The target was 2-amino-4-hydroxy-6-hydroxymethyldihydropteridine pyrophosphokinase from Reinekea.

Target sequence: MKTAYIALGSNLDVPAKHIEQALEDLAQLPESNLVACSNWYKTEAIGGPANQPDYINAACCLSTALDPGLLLQELQAIEQQHGRLRLEHWGPRTLDLDIIWYQDIACQDPLLTLPHPRAHQRAFVLQPLLDLNAEFPLQGHSLSHWRQQLHDQRIEQISLA

Starting minibinder: SEEEEFQREVKRLRREYVRLNIAFWGSGGNKGASEMLAKGWEFADLQSRARDPRLSGAERRRILKRMRELLREKRALVRAQ

All structures and binding outcomes here came from computer prediction, and none was measured in an experiment.

The first design changed the binder's Ser34 to His and Gln47 to Glu, both in helix 2, and was predicted to weaken binding greatly. Ser34 had grazed target Asn133, whereas His made no steady contact. Glu47 lay against target Asn33, as Gln had. Elsewhere, binder Arg14 lost target Gln28, and binder Leu37 lost target Leu132. Neither change could be blamed individually.

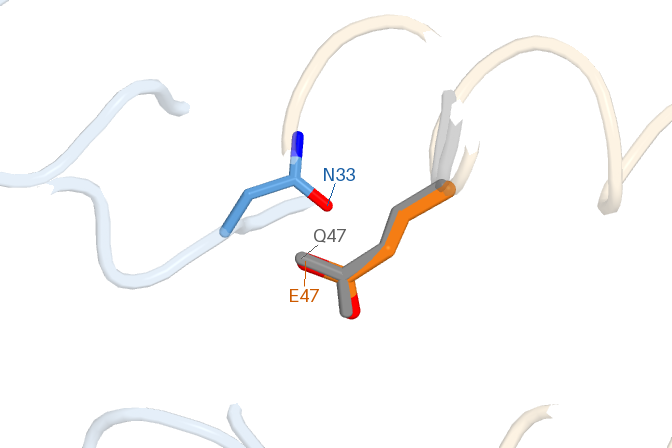
Gln47 to Glu beside target Asn33, with the old side chain gray, the new one orange and the target blue. The close-ups each come from a single predicted structure, whose polar contacts are dashed; the text goes by what most predictions agree on, which may be fewer bonds.

Arg19 to Asn, in the binder's helix 1, scored far below the parent sequence. Both side chains only brushed target Glu24, so the contacts did not explain the drop, although losing a positive charge near that acid may have mattered.

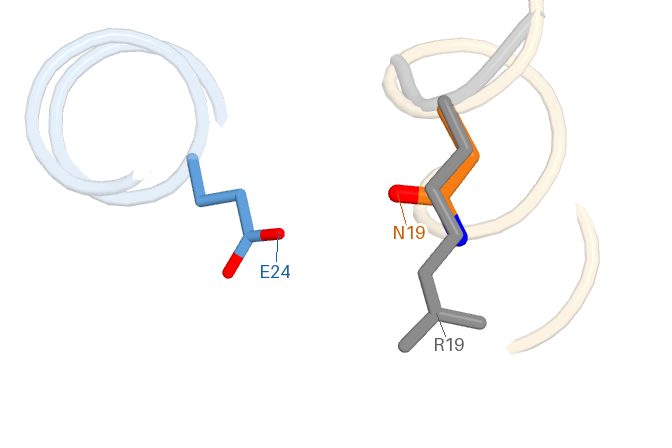
Arg19 to Asn near target Glu24.

Changing the binder's Asn30 to Tyr was predicted to be strongly deleterious. This loop residue had lightly touched target Asn39. With Tyr, the binder could not be placed reliably on the target, leaving any problem with the bulky ring a guess.

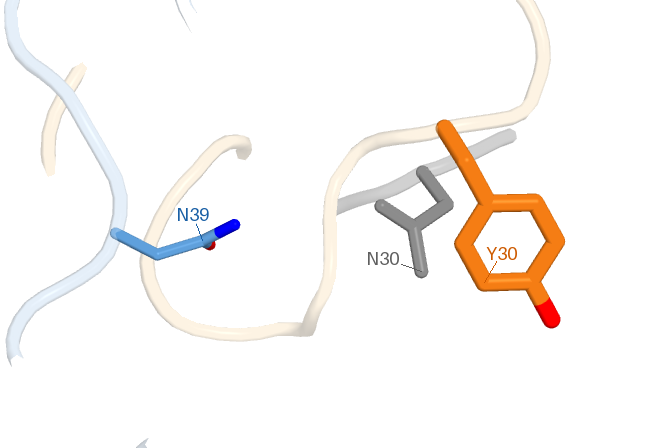
Asn30 to Tyr near target Asn39.

Gln47 to Arg together with Ser48 to Asp was predicted to diminish binding sharply. In the parent sequence, Gln47 rested on target Asn33 and Ser48 hydrogen bonded to it. Two charges beside that neutral amide may have been a poor match, but the new complex was too uncertain to interpret.

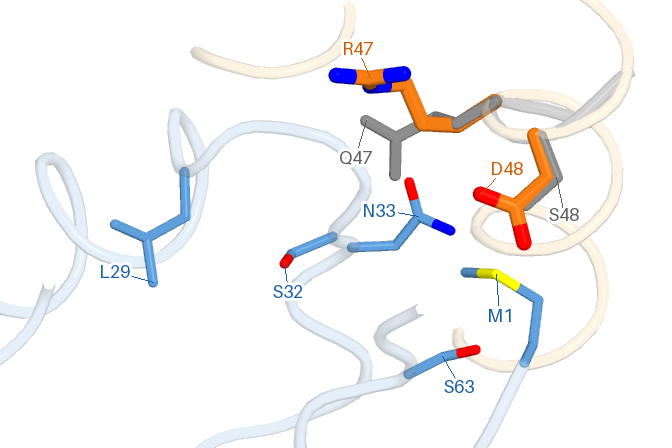
Gln47 to Arg and Ser48 to Asp, overlaid on the earlier pose, with target Met1, Leu29, Ser32, Asn33 and Ser63.

Asn21 to Gln, in helix 1, was predicted to strengthen binding. Asn had only skimmed the target strand from Val35 to Cys37. Gln packed against Ala36 and hydrogen bonded to the Cys37 backbone, suggesting that one extra methylene brought the amide within reach. This design became the parent sequence.

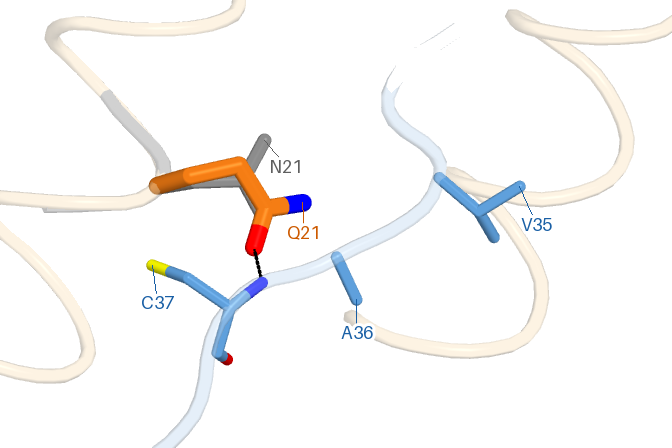
Asn21 to Gln alongside target Val35, Ala36 and Cys37.

Gly40 to Ala, in helix 2, scored below the new parent sequence. The added methyl group turned a glancing contact with target Val35 into real packing, but binder Arg14 lost target Gln28 and binder Arg51 lost its packing on target Glu31. Filling this small gap may have nudged the binder out of position.

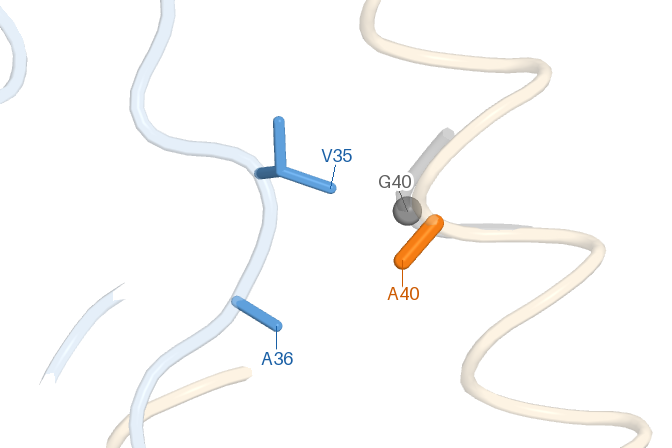
Gly40 to Ala facing target Val35 and Ala36.

Asn30 to Gln was predicted to be neutral and was not kept. Neither amide held a steady target contact, so this binder loop seemed to tolerate a modest polar substitution, though it had not tolerated Tyr.

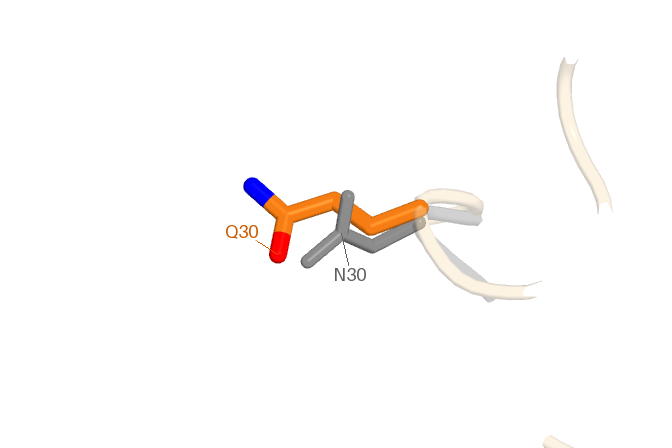
Asn30 to Gln, with no target residue near enough to draw.

Gly26 to Ser, at the end of helix 1, scored about level with the parent sequence. Ser packed on target Trp40 and Leu160 and preserved the backbone hydrogen bond to Leu160, while the bond to target Ser159 passed to binder Ser27. However, binder Arg14 lost target Ala27 and Gln28, and binder Gln21 lost target Ala36. Gains and losses apparently cancelled, and Gly stayed.

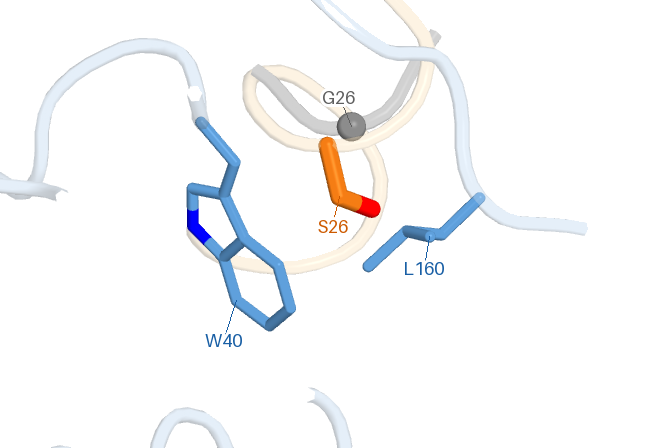
Gly26 to Ser against target Trp40 and Leu160.

Trp25 to Tyr, also in helix 1, was predicted to leave binding essentially unchanged. Tyr still covered target Cys37, Ser38 and Asn39, but gave up the hydrogen bond to the Cys37 backbone and the contact with Asp131. Binder Gln21 also lost target Ala36. Trp was retained, though its indole seemed dispensable.

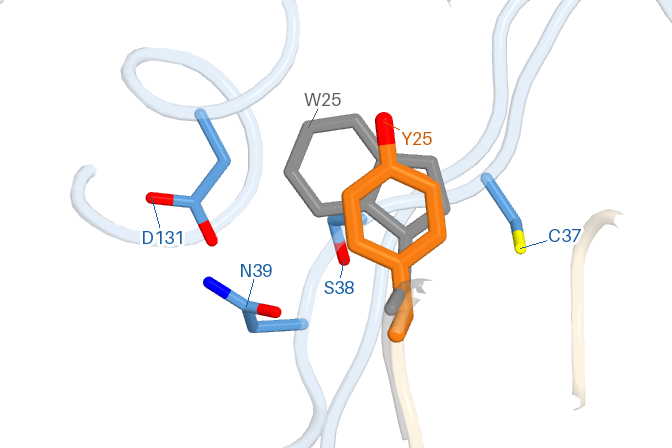
Trp25 to Tyr with target Cys37, Ser38, Asn39 and Asp131.

Tyr17 to Arg, in helix 1, was predicted to weaken binding substantially. Tyr had hydrogen bonded to the backbone of target Val35. Arg bonded to the backbones of both Leu34 and Val35 and packed on Val35, while binder Arg14 and Gln47 gained hydrogen bonds too. The contacts did not account for the result, but a flexible, charged side chain may have been costly to confine there.

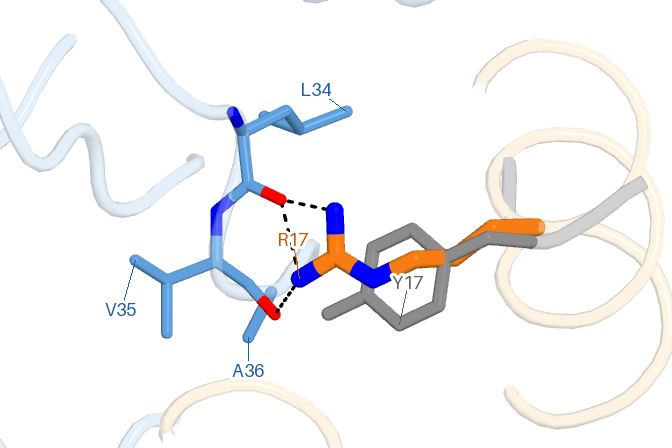
Tyr17 to Arg beside target Leu34, Val35 and Ala36.

Trp41 to Phe, in helix 2, scored far below the parent sequence. Trp had spanned target Thr3, Val35 and Cys61, whereas Phe reached only Val35, and binder Arg14 lost target Gln28. The smaller ring may have sacrificed coverage while offering no polar group in return.

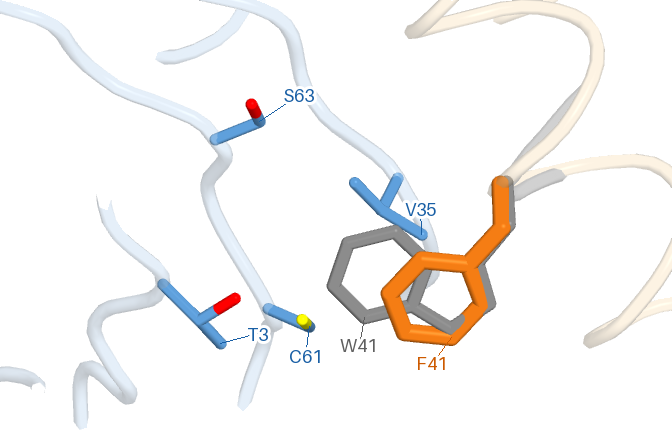
Trp41 to Phe with target Thr3, Val35, Cys61 and Ser63.

Trp25 to Arg combined with Trp41 to Gln was predicted to boost binding. Arg25 kept the packing on target Cys37, Ser38 and Asn39 and the hydrogen bond to the Cys37 backbone, and added one to the Asp131 backbone. Its long, positive side chain plausibly suited that polar patch. Gln41 only grazed target Val35, so broad coverage there was not essential in this combination. Neither change could be credited alone, and both were carried forward.

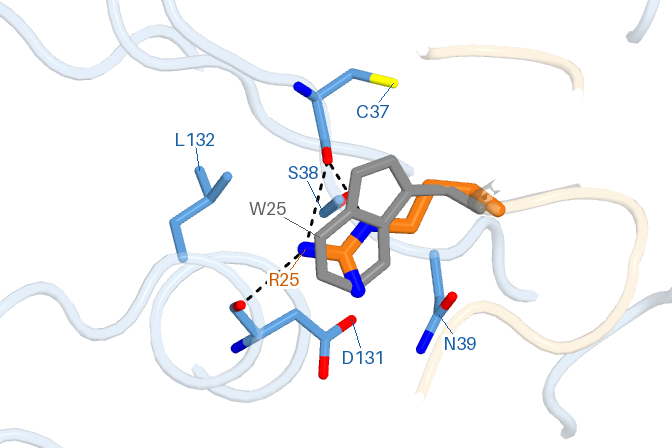
Trp25 to Arg with target Cys37, Ser38, Asn39, Asp131 and Leu132.

Tyr17 to His was predicted to be beneficial and joined the parent sequence. The hydrogen bond moved from the backbone of target Val35 to that of Leu34. Binder Gln41 now packed on Val35, although binder Gln21 lost its bond to target Cys37. A compact polar ring may have fitted this strand better than the larger Tyr or the long, charged Arg.

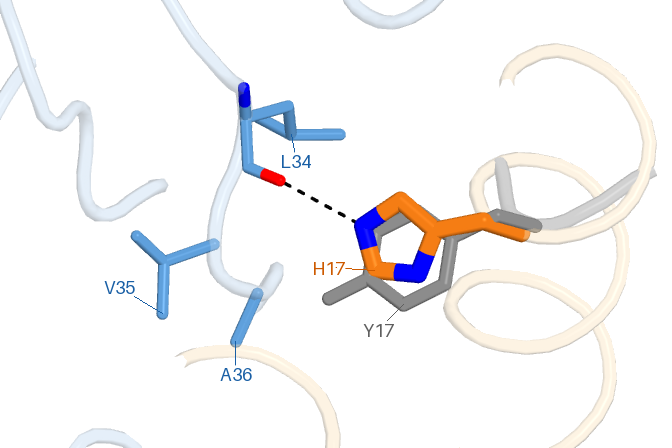
Tyr17 to His beside target Leu34, Val35 and Ala36.

Arg25 to Met was predicted to diminish binding. Met still lay across target Cys37, Ser38 and Asn39, but could not donate the hydrogen bonds to the Cys37 and Asp131 backbones, and lost its hold on Asp131 altogether. Binder Gly28 also lost its backbone bond to target Gln157. Since Tyr had earlier matched Trp without those bonds, the site seemed to accept either a broad ring or a long hydrogen bond donor, and Met was neither.

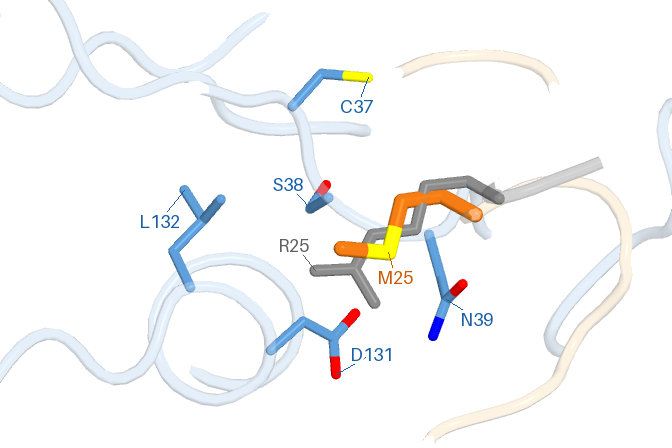
Arg25 to Met with target Cys37, Ser38, Asn39, Asp131 and Leu132.

Ile22 to Asn, in helix 1, scored below the parent sequence. Ile had packed against Glu20 and Leu23 on a target helix, whereas Asn made only faint contacts with those residues, Cys37 and Trp40. Binder Gln21 regained its bond to the target Cys37 backbone, but that apparently did not repay the lost hydrophobic packing.

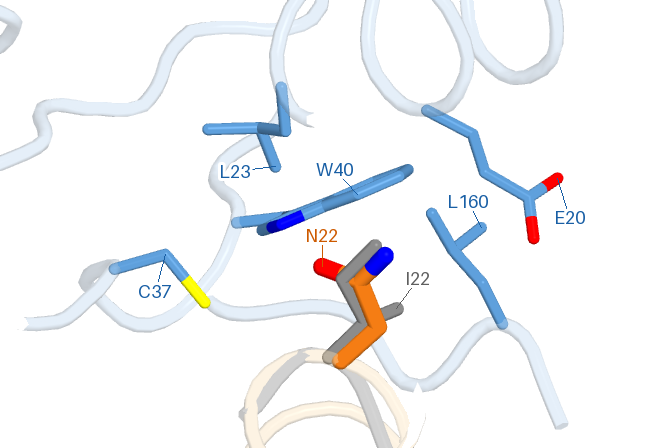
Ile22 to Asn among target Glu20, Leu23, Cys37, Trp40 and Leu160.

Gly26 to His was predicted to be neutral. In this parent sequence, Gly only brushed target Ser159 and Leu160. His packed against both and against Trp40, and formed hydrogen bonds with Ser159 and Leu160. As with Ser, extra contacts here brought no clear advantage, so Gly remained.

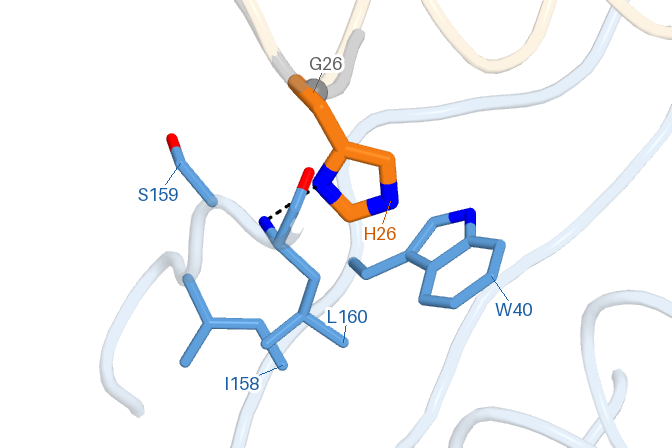
Gly26 to His with target Trp40, Ile158, Ser159 and Leu160.

Ala44 to Asn, in helix 2, was predicted to weaken binding. Ala had sat against target Asn33, hydrogen bonding through its own backbone. Asn instead used its side chain to bond with target Asn33 and Ser63, and packed on Val35. Binder Gln41 lost target Val35, and contacts shifted around binder Arg14, Val18 and Asn30. The larger residue may have disturbed a close fit.

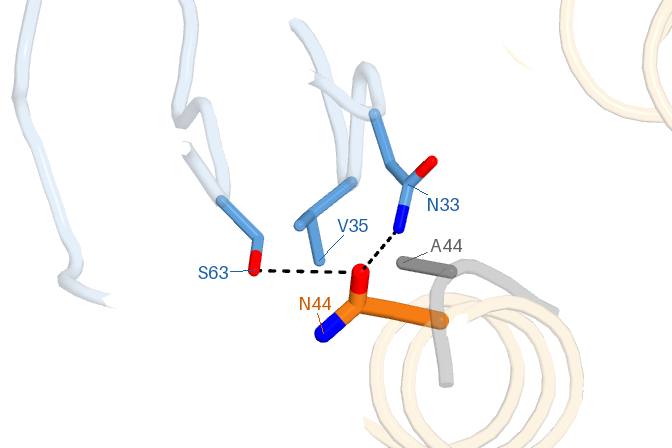
Ala44 to Asn with target Asn33, Val35 and Ser63.

Arg14 to Phe in helix 1, paired with Ser48 to Pro in helix 2, was predicted to be deleterious. Phe14 left target Ala27 and Gln28 for Asn33, while Pro48 traded the hydrogen bond to Asn33 for packing on target Met1. Binder Ala44 also lost Asn33, and binder Arg51 lost target Glu31, despite a few new contacts elsewhere. Proline may have distorted the helix, but the two effects could not be separated.

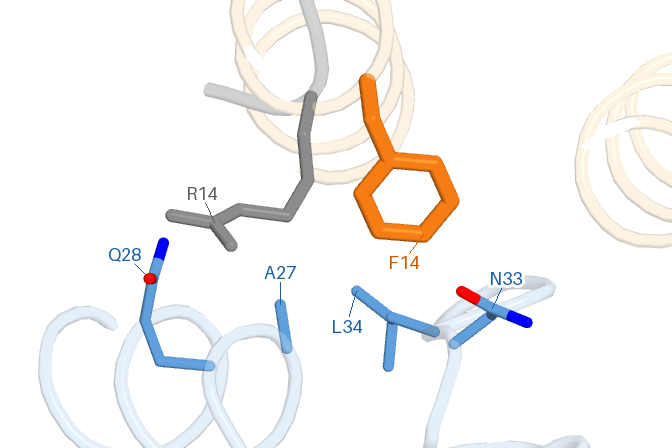
Arg14 to Phe with target Ala27, Gln28, Asn33 and Leu34.

The best design therefore carried Tyr17 to His, Asn21 to Gln, Trp25 to Arg and Trp41 to Gln. It scored far above the starting minibinder, with a confidently predicted interface.

Final sequence: SEEEEFQREVKRLRREHVRLQIAFRGSGGNKGASEMLAKGQEFADLQSRARDPRLSGAERRRILKRMRELLREKRALVRAQ

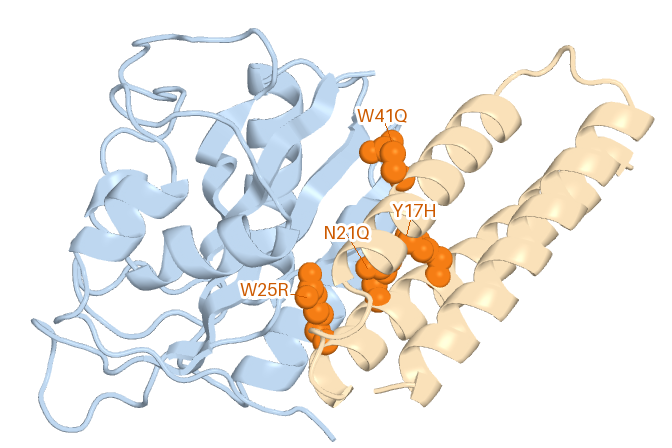
The final complex, with the target pale blue, the binder pale orange and the changed side chains as orange spheres.

Overall, the predictions favored polar side chains sized to reach the target's backbone: binder His17 at Leu34, Gln21 along Ala36, and Arg25 at Cys37 and Asp131. Hydrophobic residues supported them, with binder Val18 and Ile22 against the target helix bearing Glu20, Leu23 and Glu24, and binder Leu37 against target Leu132 and Asn133. Binder Arg14 covered target Ala27 and Gln28, while Ala44, Gln47, Ser48 and Arg51 surrounded target Asn33. Binder Gln41, on target Val35, was supported only in combination with Arg25.

The predictions also favored keeping binder positions 40 and 44 small and retaining Arg19, while position 26 was permissive. They argued against Arg17, Asn22, Met25, Tyr30 and Phe41 in the binder, and against the paired changes that put charges or proline beside target Asn33. Added contacts alone were a poor guide to predicted binding.